Biochemist: The target is a quinate/shikimate 5-dehydrogenase/glutamyl-tRNA reductase domain-containing protein from Tepidimicrobiaceae: MKDRNILVLGAGGVANAISISVATEGAKKIFICNRTVSKAERLADKIGRFFPNVLVEFRSLALEGVPKDEIDMVINCTSIGMYPDTDKSPIDFTGFPKKLVVYDTIYKPQKTKFMKLAEKKGYHIIGGLSMLINQALYSQKIWSEKESFNVFKNFEKIRRILKKYVE

The starting design is a 68-residue minibinder: NYLSPSDPRYADIMNMLENFSFVRAQGARRAGGSDSEDDVDAFLEDIDDSDFKRLVDPSRAFAERRRQ

Where do they meet?

Structural biologist: The binder's N-terminal loop pairs with the backbone of target I125. Its first helix lies against target residues 17 to 25 and Y103, its second approaches target G13, and its third meets target F50. All structures and outcomes here are computed predictions, not measurements.

Biochemist: The first round is L17->I/E18->L, in the first helix. L17 rests on target Y103, while E18 has no lasting partner. Would this variant bind more weakly or more strongly?

Structural biologist: More strongly, by prediction, so both are kept. I17 touches target Y103 and S130, and L18 reaches target N134 and F152. Extra nonpolar contact plausibly helps, though neither substitution can be credited alone.

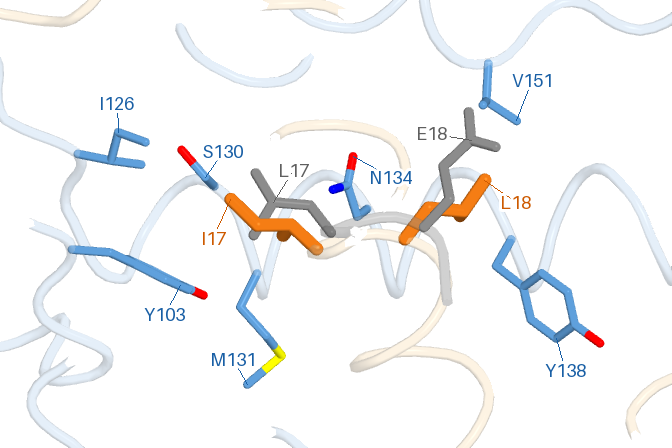
L17->I/E18->L near target Y103, S130 and N134, with old side chains gray, new ones orange and target residues blue. In every panel, a dashed line is a polar contact in that particular model; the text goes by what most predictions agree on, which may be fewer bonds.

Biochemist: Next is Y10->W/F20->L. Y10 hydrogen-bonds to target E156, and F20 nestles among target V14, A17, I18 and M131. Does this improve binding, or is it a liability?

Structural biologist: A severe predicted liability, with no reliable placement of the binder. Leucine may underfill the hydrophobic pocket, but losing the tyrosine hydroxyl could also matter.

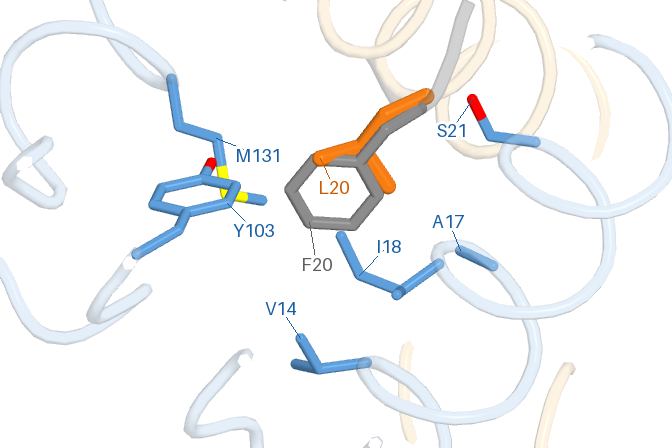
F20->L among target V14, A17, I18 and M131.

Biochemist: In the third helix, F62 leans on target Y138. Could F62->Y cost the binder some grip?

Structural biologist: No, the modelled grip tightens greatly, and Y62 is carried forward. It still meets target Y138, while binder V56 gains target F50, and binder S59 and I47 hydrogen-bond to target T24 and K46. The helix may settle better, but the contacts don't show how one hydroxyl achieves that.

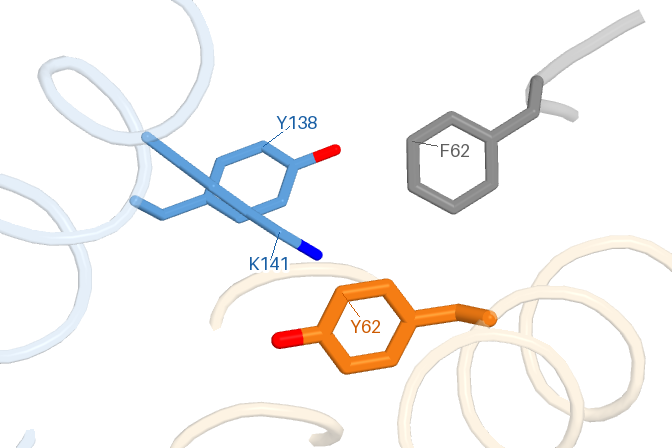
F62->Y near target Y138 and K141, with the old binder overlaid on the new pose.

Biochemist: Loop residue L3 touches target H124, I125 and I126, and first-helix I13 touches target M73, V101 and I126. Would L3->I/I13->F bind more weakly or more strongly than the best design so far?

Structural biologist: Probably neither; the predictions are roughly equal, so it isn't adopted. I3 loses target H124 but keeps the backbone bond to I125, and F13 adds target M1 and R4. There seems to be room for a ring, without evident reward.

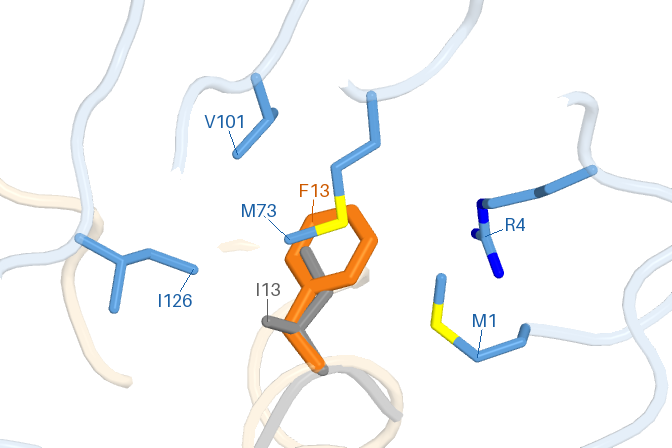
I13->F beside target M1, R4, M73, V101 and I126.

Biochemist: Now D41->N/E45->A, in the second helix. D41 grazes target G13 and V14; E45 touches target G12 and forms a salt bridge with target K39. An improvement or a liability?

Structural biologist: A predicted improvement, and both stay. N41 still only grazes, and A45 keeps target G12 without the salt bridge. Perhaps this glycine-rich stretch prefers less negative charge nearby, but no new contact explains the gain.

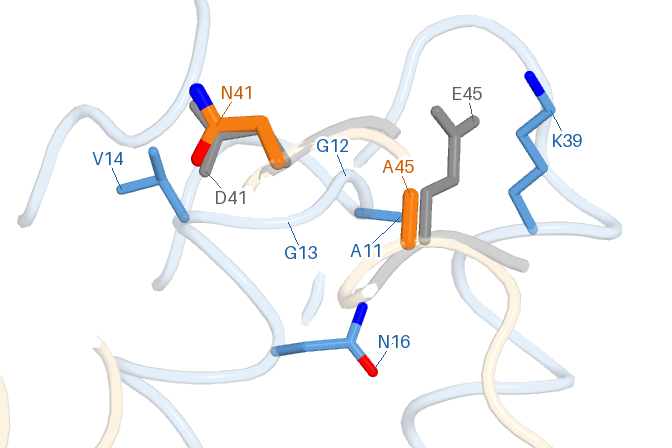
D41->N/E45->A near target G12, G13, V14 and K39.

Biochemist: In the first helix, R9 lies against target R4 and V101 and hydrogen-bonds to target K99's backbone. N15 brushes target E25. Could R9->Y/N15->L cost some grip?

Structural biologist: Yes, the predicted grip loosens sharply. Y9 hydrogen-bonds to target R4 instead, and L15 still hardly engages. Binder D12 loses its links to target M1 and R4, so disruption of this polar network is a plausible cause.

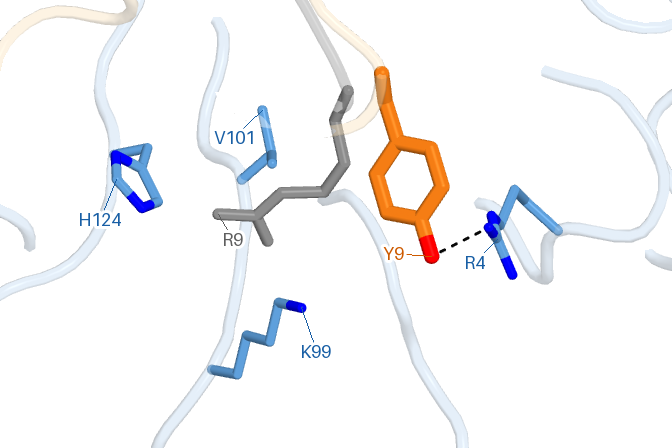
R9->Y near target R4, K99 and V101.

Biochemist: In the third helix, R60 hydrogen-bonds to target F50's backbone and lies on target F51, while A63 skims target T24 and E25. Would R60->M/A63->K bind more weakly or more strongly?

Structural biologist: Much more weakly, the prediction says. Neither newcomer holds a contact, and binder N19 and S59 lose their bonds to target E25 and T24. Methionine cannot replace arginine's hydrogen bond, which may have steadied the helix.

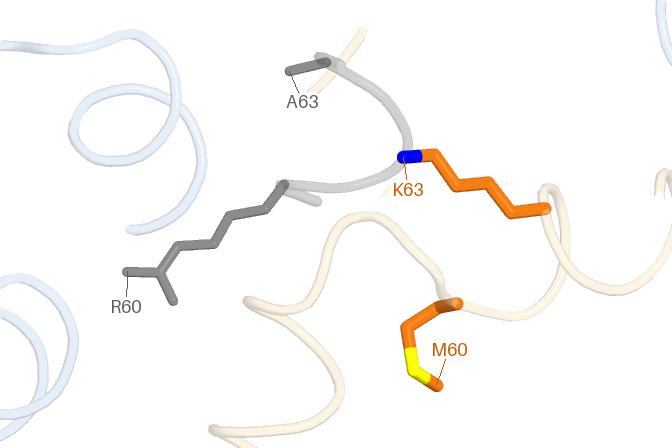
R60->M/A63->K, with the old binder overlaid on the new pose and no target residue near enough to draw.

Biochemist: I13 sits against target M73, V101 and I126, and third-helix K53 against target F50. Does I13->V/K53->Q help or hurt?

Structural biologist: Neither; it's computed to be neutral and is set aside. V13 loses target V101, which binder L3 picks up. Q53 still touches target F50, suggesting that this contact needs no charge.

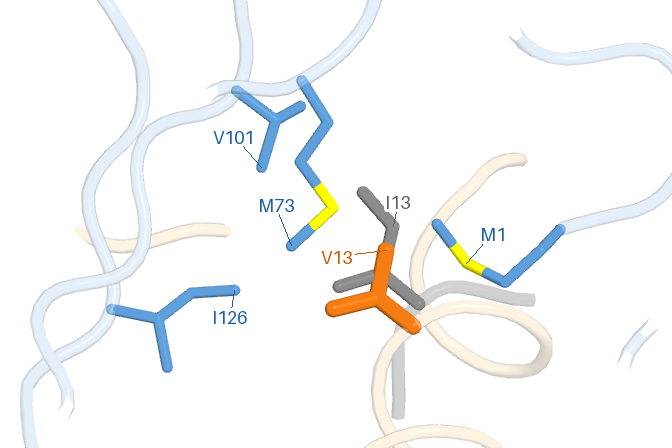
I13->V, from the paired substitution, near target M73, V101 and I126.

Biochemist: Could I13->V alone, at that same patch, cost some grip?

Structural biologist: No, the predicted grip stays as before, and I13 remains. Binder L3 again covers target V101, perhaps compensating for the missing methyl group. By comparison, K53->Q also looks neutral.

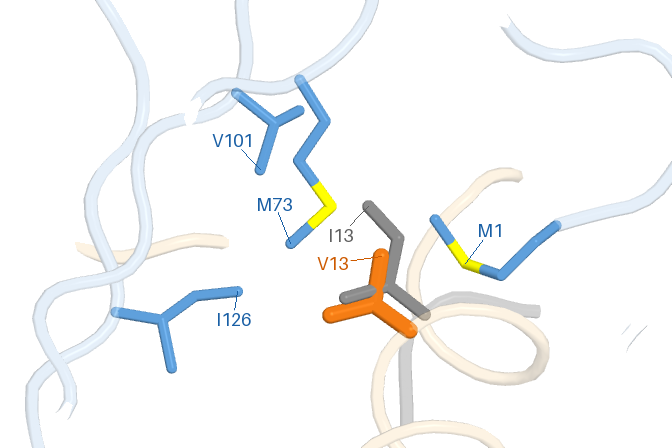
I13->V alone, near target M73, V101 and I126.

Biochemist: First-helix Q26 has no regular partner, and third-helix V56 fits against target I20, F50 and F51. Would Q26->W/V56->N bind more weakly or more strongly?

Structural biologist: Far more weakly, as modelled. Neither W26 nor N56 engages the target steadily. A polar amide probably suits that greasy patch poorly, though the bulky tryptophan may contribute.

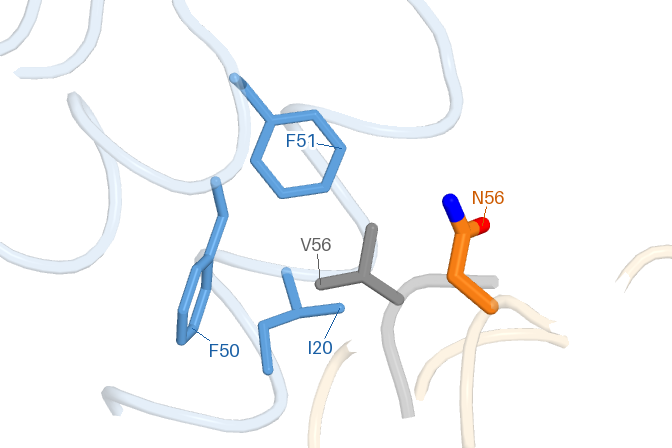
V56->N beside target I20, F50 and F51.

Biochemist: Next is L3->I/M16->Q. L3 lies along target H124 to I126, and first-helix M16 reaches target M1, S21, V22, E25 and Y103. An improvement or a liability?

Structural biologist: A major predicted liability; no dependable complex emerges. L3->I is tolerated alongside I13->F, so suspicion falls on glutamine, which brings a polar tip where methionine offers flexible hydrophobic packing.

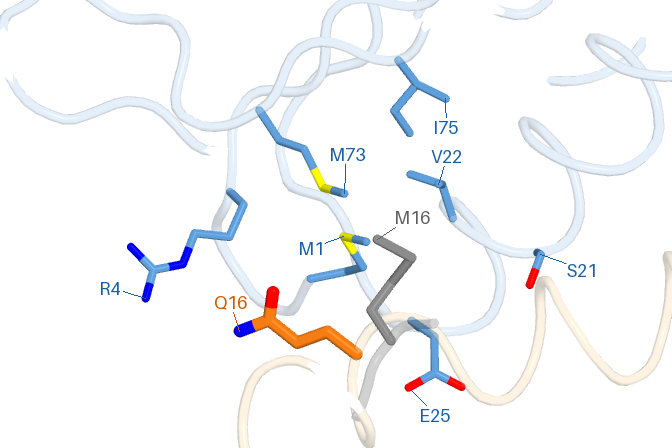
M16->Q near target M1, S21, V22 and E25.

Biochemist: Could M16->N/F20->W cost some grip? That takes M16 from the same site, and F20 from its pocket by target A17 and I18.

Structural biologist: Yes, the predicted loss is large, and the binder's position becomes uncertain. Asparagine is short and polar, and tryptophan may overfill the pocket. Either could be responsible.

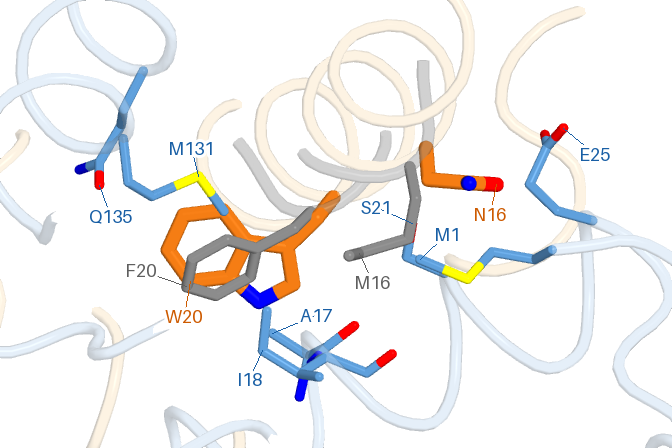
M16->N/F20->W near target M1, A17, I18, S21 and M131.

Biochemist: N1 hydrogen-bonds to target E119 and I125. Third-helix D49 forms a salt bridge with target R49 and touches target F50. Would N1->Q/D49->E bind more weakly or more strongly?

Structural biologist: Roughly equally, by prediction, so neither is retained. Q1 loses the hydrogen bonds to target E119 but keeps the backbone pairing, and E49 preserves the salt bridge. Both spots seem to accept a longer side chain of similar chemistry.

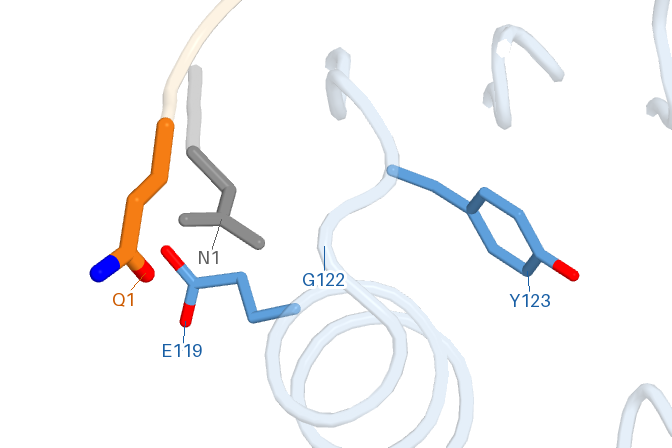
N1->Q near target E119, G122 and Y123.

Biochemist: I17 touches target Y103 and S130, and D49 pairs with target R49. Does I17->L/D49->H improve binding or harm it?

Structural biologist: It's predicted to harm it badly, leaving no trustworthy arrangement. Histidine gives up the negative charge facing target R49, a likely cost. Leucine at 17 still allows a complex in the starting design, but its share here is unresolved.

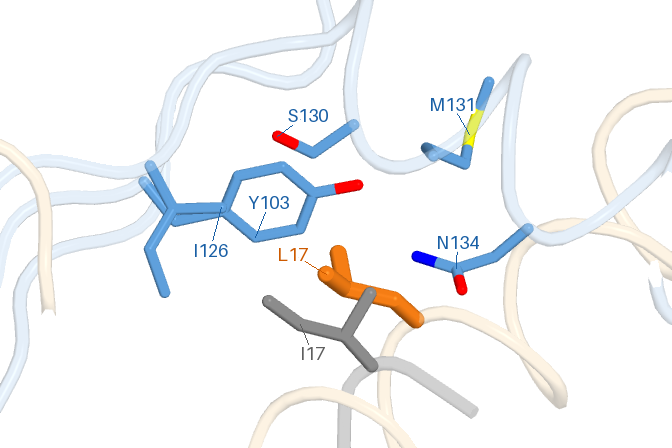
I17->L near target Y103, S130 and M131.

Biochemist: Second-helix E37 hydrogen-bonds to target Y107, and R60 holds target F50 and F51. Could E37->W/R60->H cost some grip?

Structural biologist: Yes, a great deal in the prediction. Neither replacement finds a stable partner. Binder N19 and S59 lose the same bonds as with R60->M/A63->K, hinting that arginine supports them, although losing E37 may hurt too.

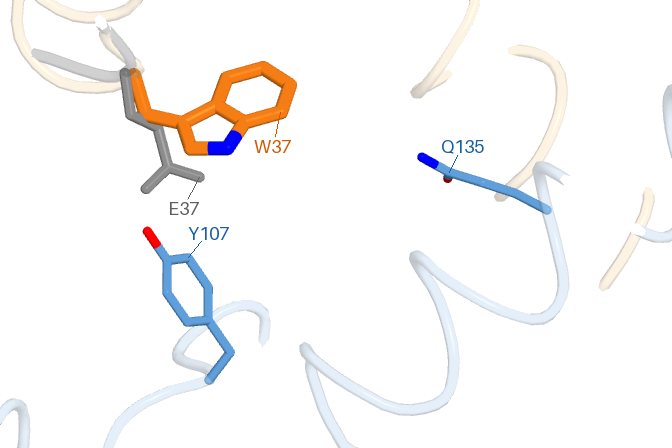
E37->W near target Y107 and Q135.

Biochemist: In the first helix, D12 bonds to target M1's backbone and pairs with target R4, and binder S21 touches target N134. Would D12->E/S21->H bind more weakly or more strongly?

Structural biologist: More strongly, the prediction suggests, and both are kept. E12 retains those links and adds target K2's backbone, while H21 settles against target I133 and F155. Longer reach and a ring to pack with could each help.

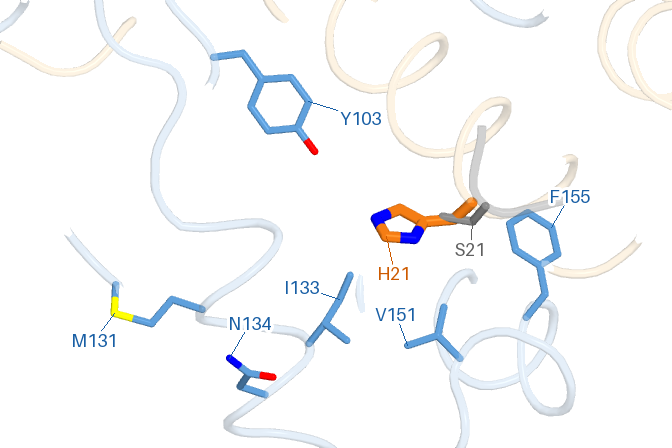
S21->H near target I133, N134 and F155.

Biochemist: First-helix F22 rests on target F155, and third-helix F52 on target I20, K46, I47 and F50. Is F22->Y/F52->L an improvement or a liability?

Structural biologist: A large predicted liability, and the binder shifts. Y22 meets target W143 instead, L52 loses target I47, and binder L55 and V56 leave target I20. The smaller leucine may undermine that cluster, or the added hydroxyl may displace the first helix.

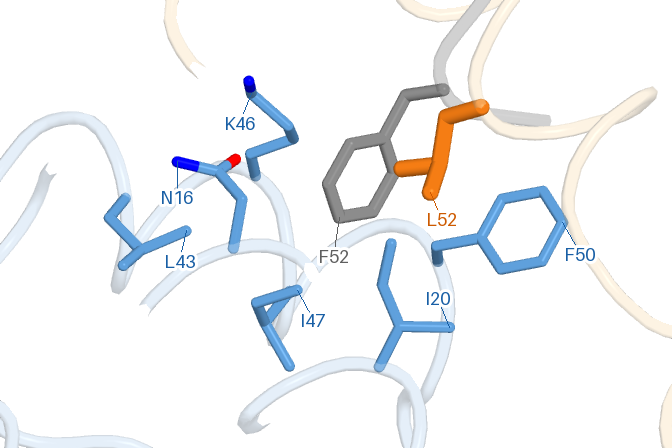
F52->L among target I20, K46, I47 and F50.

Biochemist: E37 both touches and hydrogen-bonds to target Y107. Could E37->D cost some grip?

Structural biologist: Yes, the modelled grip loosens markedly, and the binder moves. D37 keeps no consistent contact. The charge is unchanged, so the likely problem is reach: aspartate is one methylene shorter.

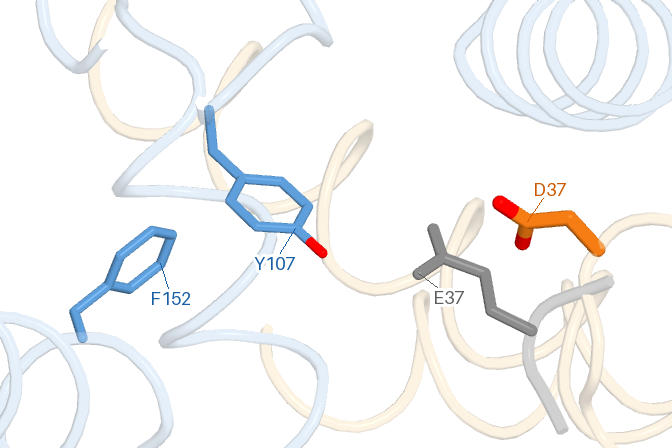
E37->D near target Y107 and F152.

Biochemist: First-helix N19 touches target S21 and hydrogen-bonds to target E25, which also forms a salt bridge with third-helix R66. Would N19->S/R66->A bind more weakly or more strongly?

Structural biologist: More weakly, in the prediction. S19 bonds to target S21 instead, A66 has no steady partner, and binder M16 also leaves target E25. Stripping that carboxylate of its partners probably explains the decline.

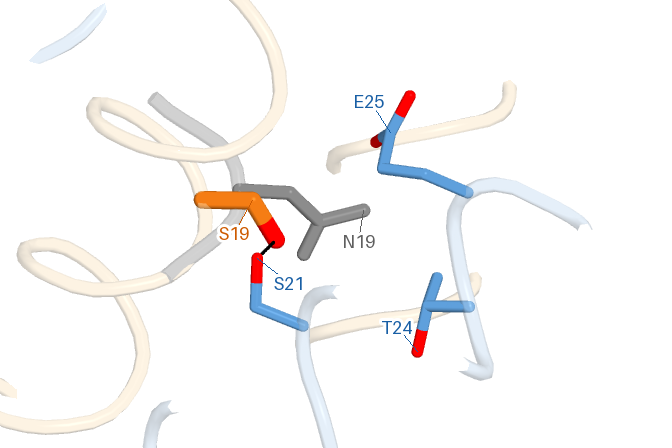
N19->S near target S21, T24 and E25.

Biochemist: Which design comes out best overall?

Structural biologist: The one carrying D12->E/L17->I/E18->L/S21->H/D41->N/E45->A/F62->Y, predicted to bind far better than the start, with a confidently modelled interface. Some partners have changed along the way: L18 now meets target V166, and Y62 target R159. Its sequence is: NYLSPSDPRYAEIMNMILNFHFVRAQGARRAGGSDSEDDVNAFLADIDDSDFKRLVDPSRAYAERRRQ

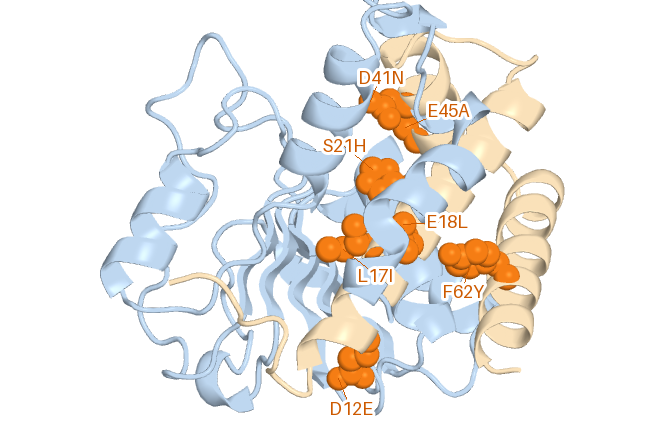
The final complex, with the target pale blue, the binder pale orange and side chains that differ from the start as orange spheres.

Biochemist: So what does this target want from a binder?

Structural biologist: The predictions favor two hydrophobic anchors. On the first helix, M16 lies by target V22 and F20 by target A17 and I18. On the third, F52 and V56 cover target I20 and F50. Around them, the predictions favor glutamate at 37 to reach target Y107, an acid at 49 for target R49, arginine at 9 and 60 to bond with the target's backbone, and N19 and R66 facing target E25.

Tyrosine at 62 gives the one large predicted gain. I17 with L18, N41 with A45, and E12 with H21 are favored as pairs, while positions 1, 3, 13 and 53 tolerate the replacements tried. The predictions argue against making the anchors polar, resizing their aromatic rings, shortening E37 or removing target E25's partners. Of those warnings, only the one about E37 rests on a lone substitution; the rest are inferred from pairs.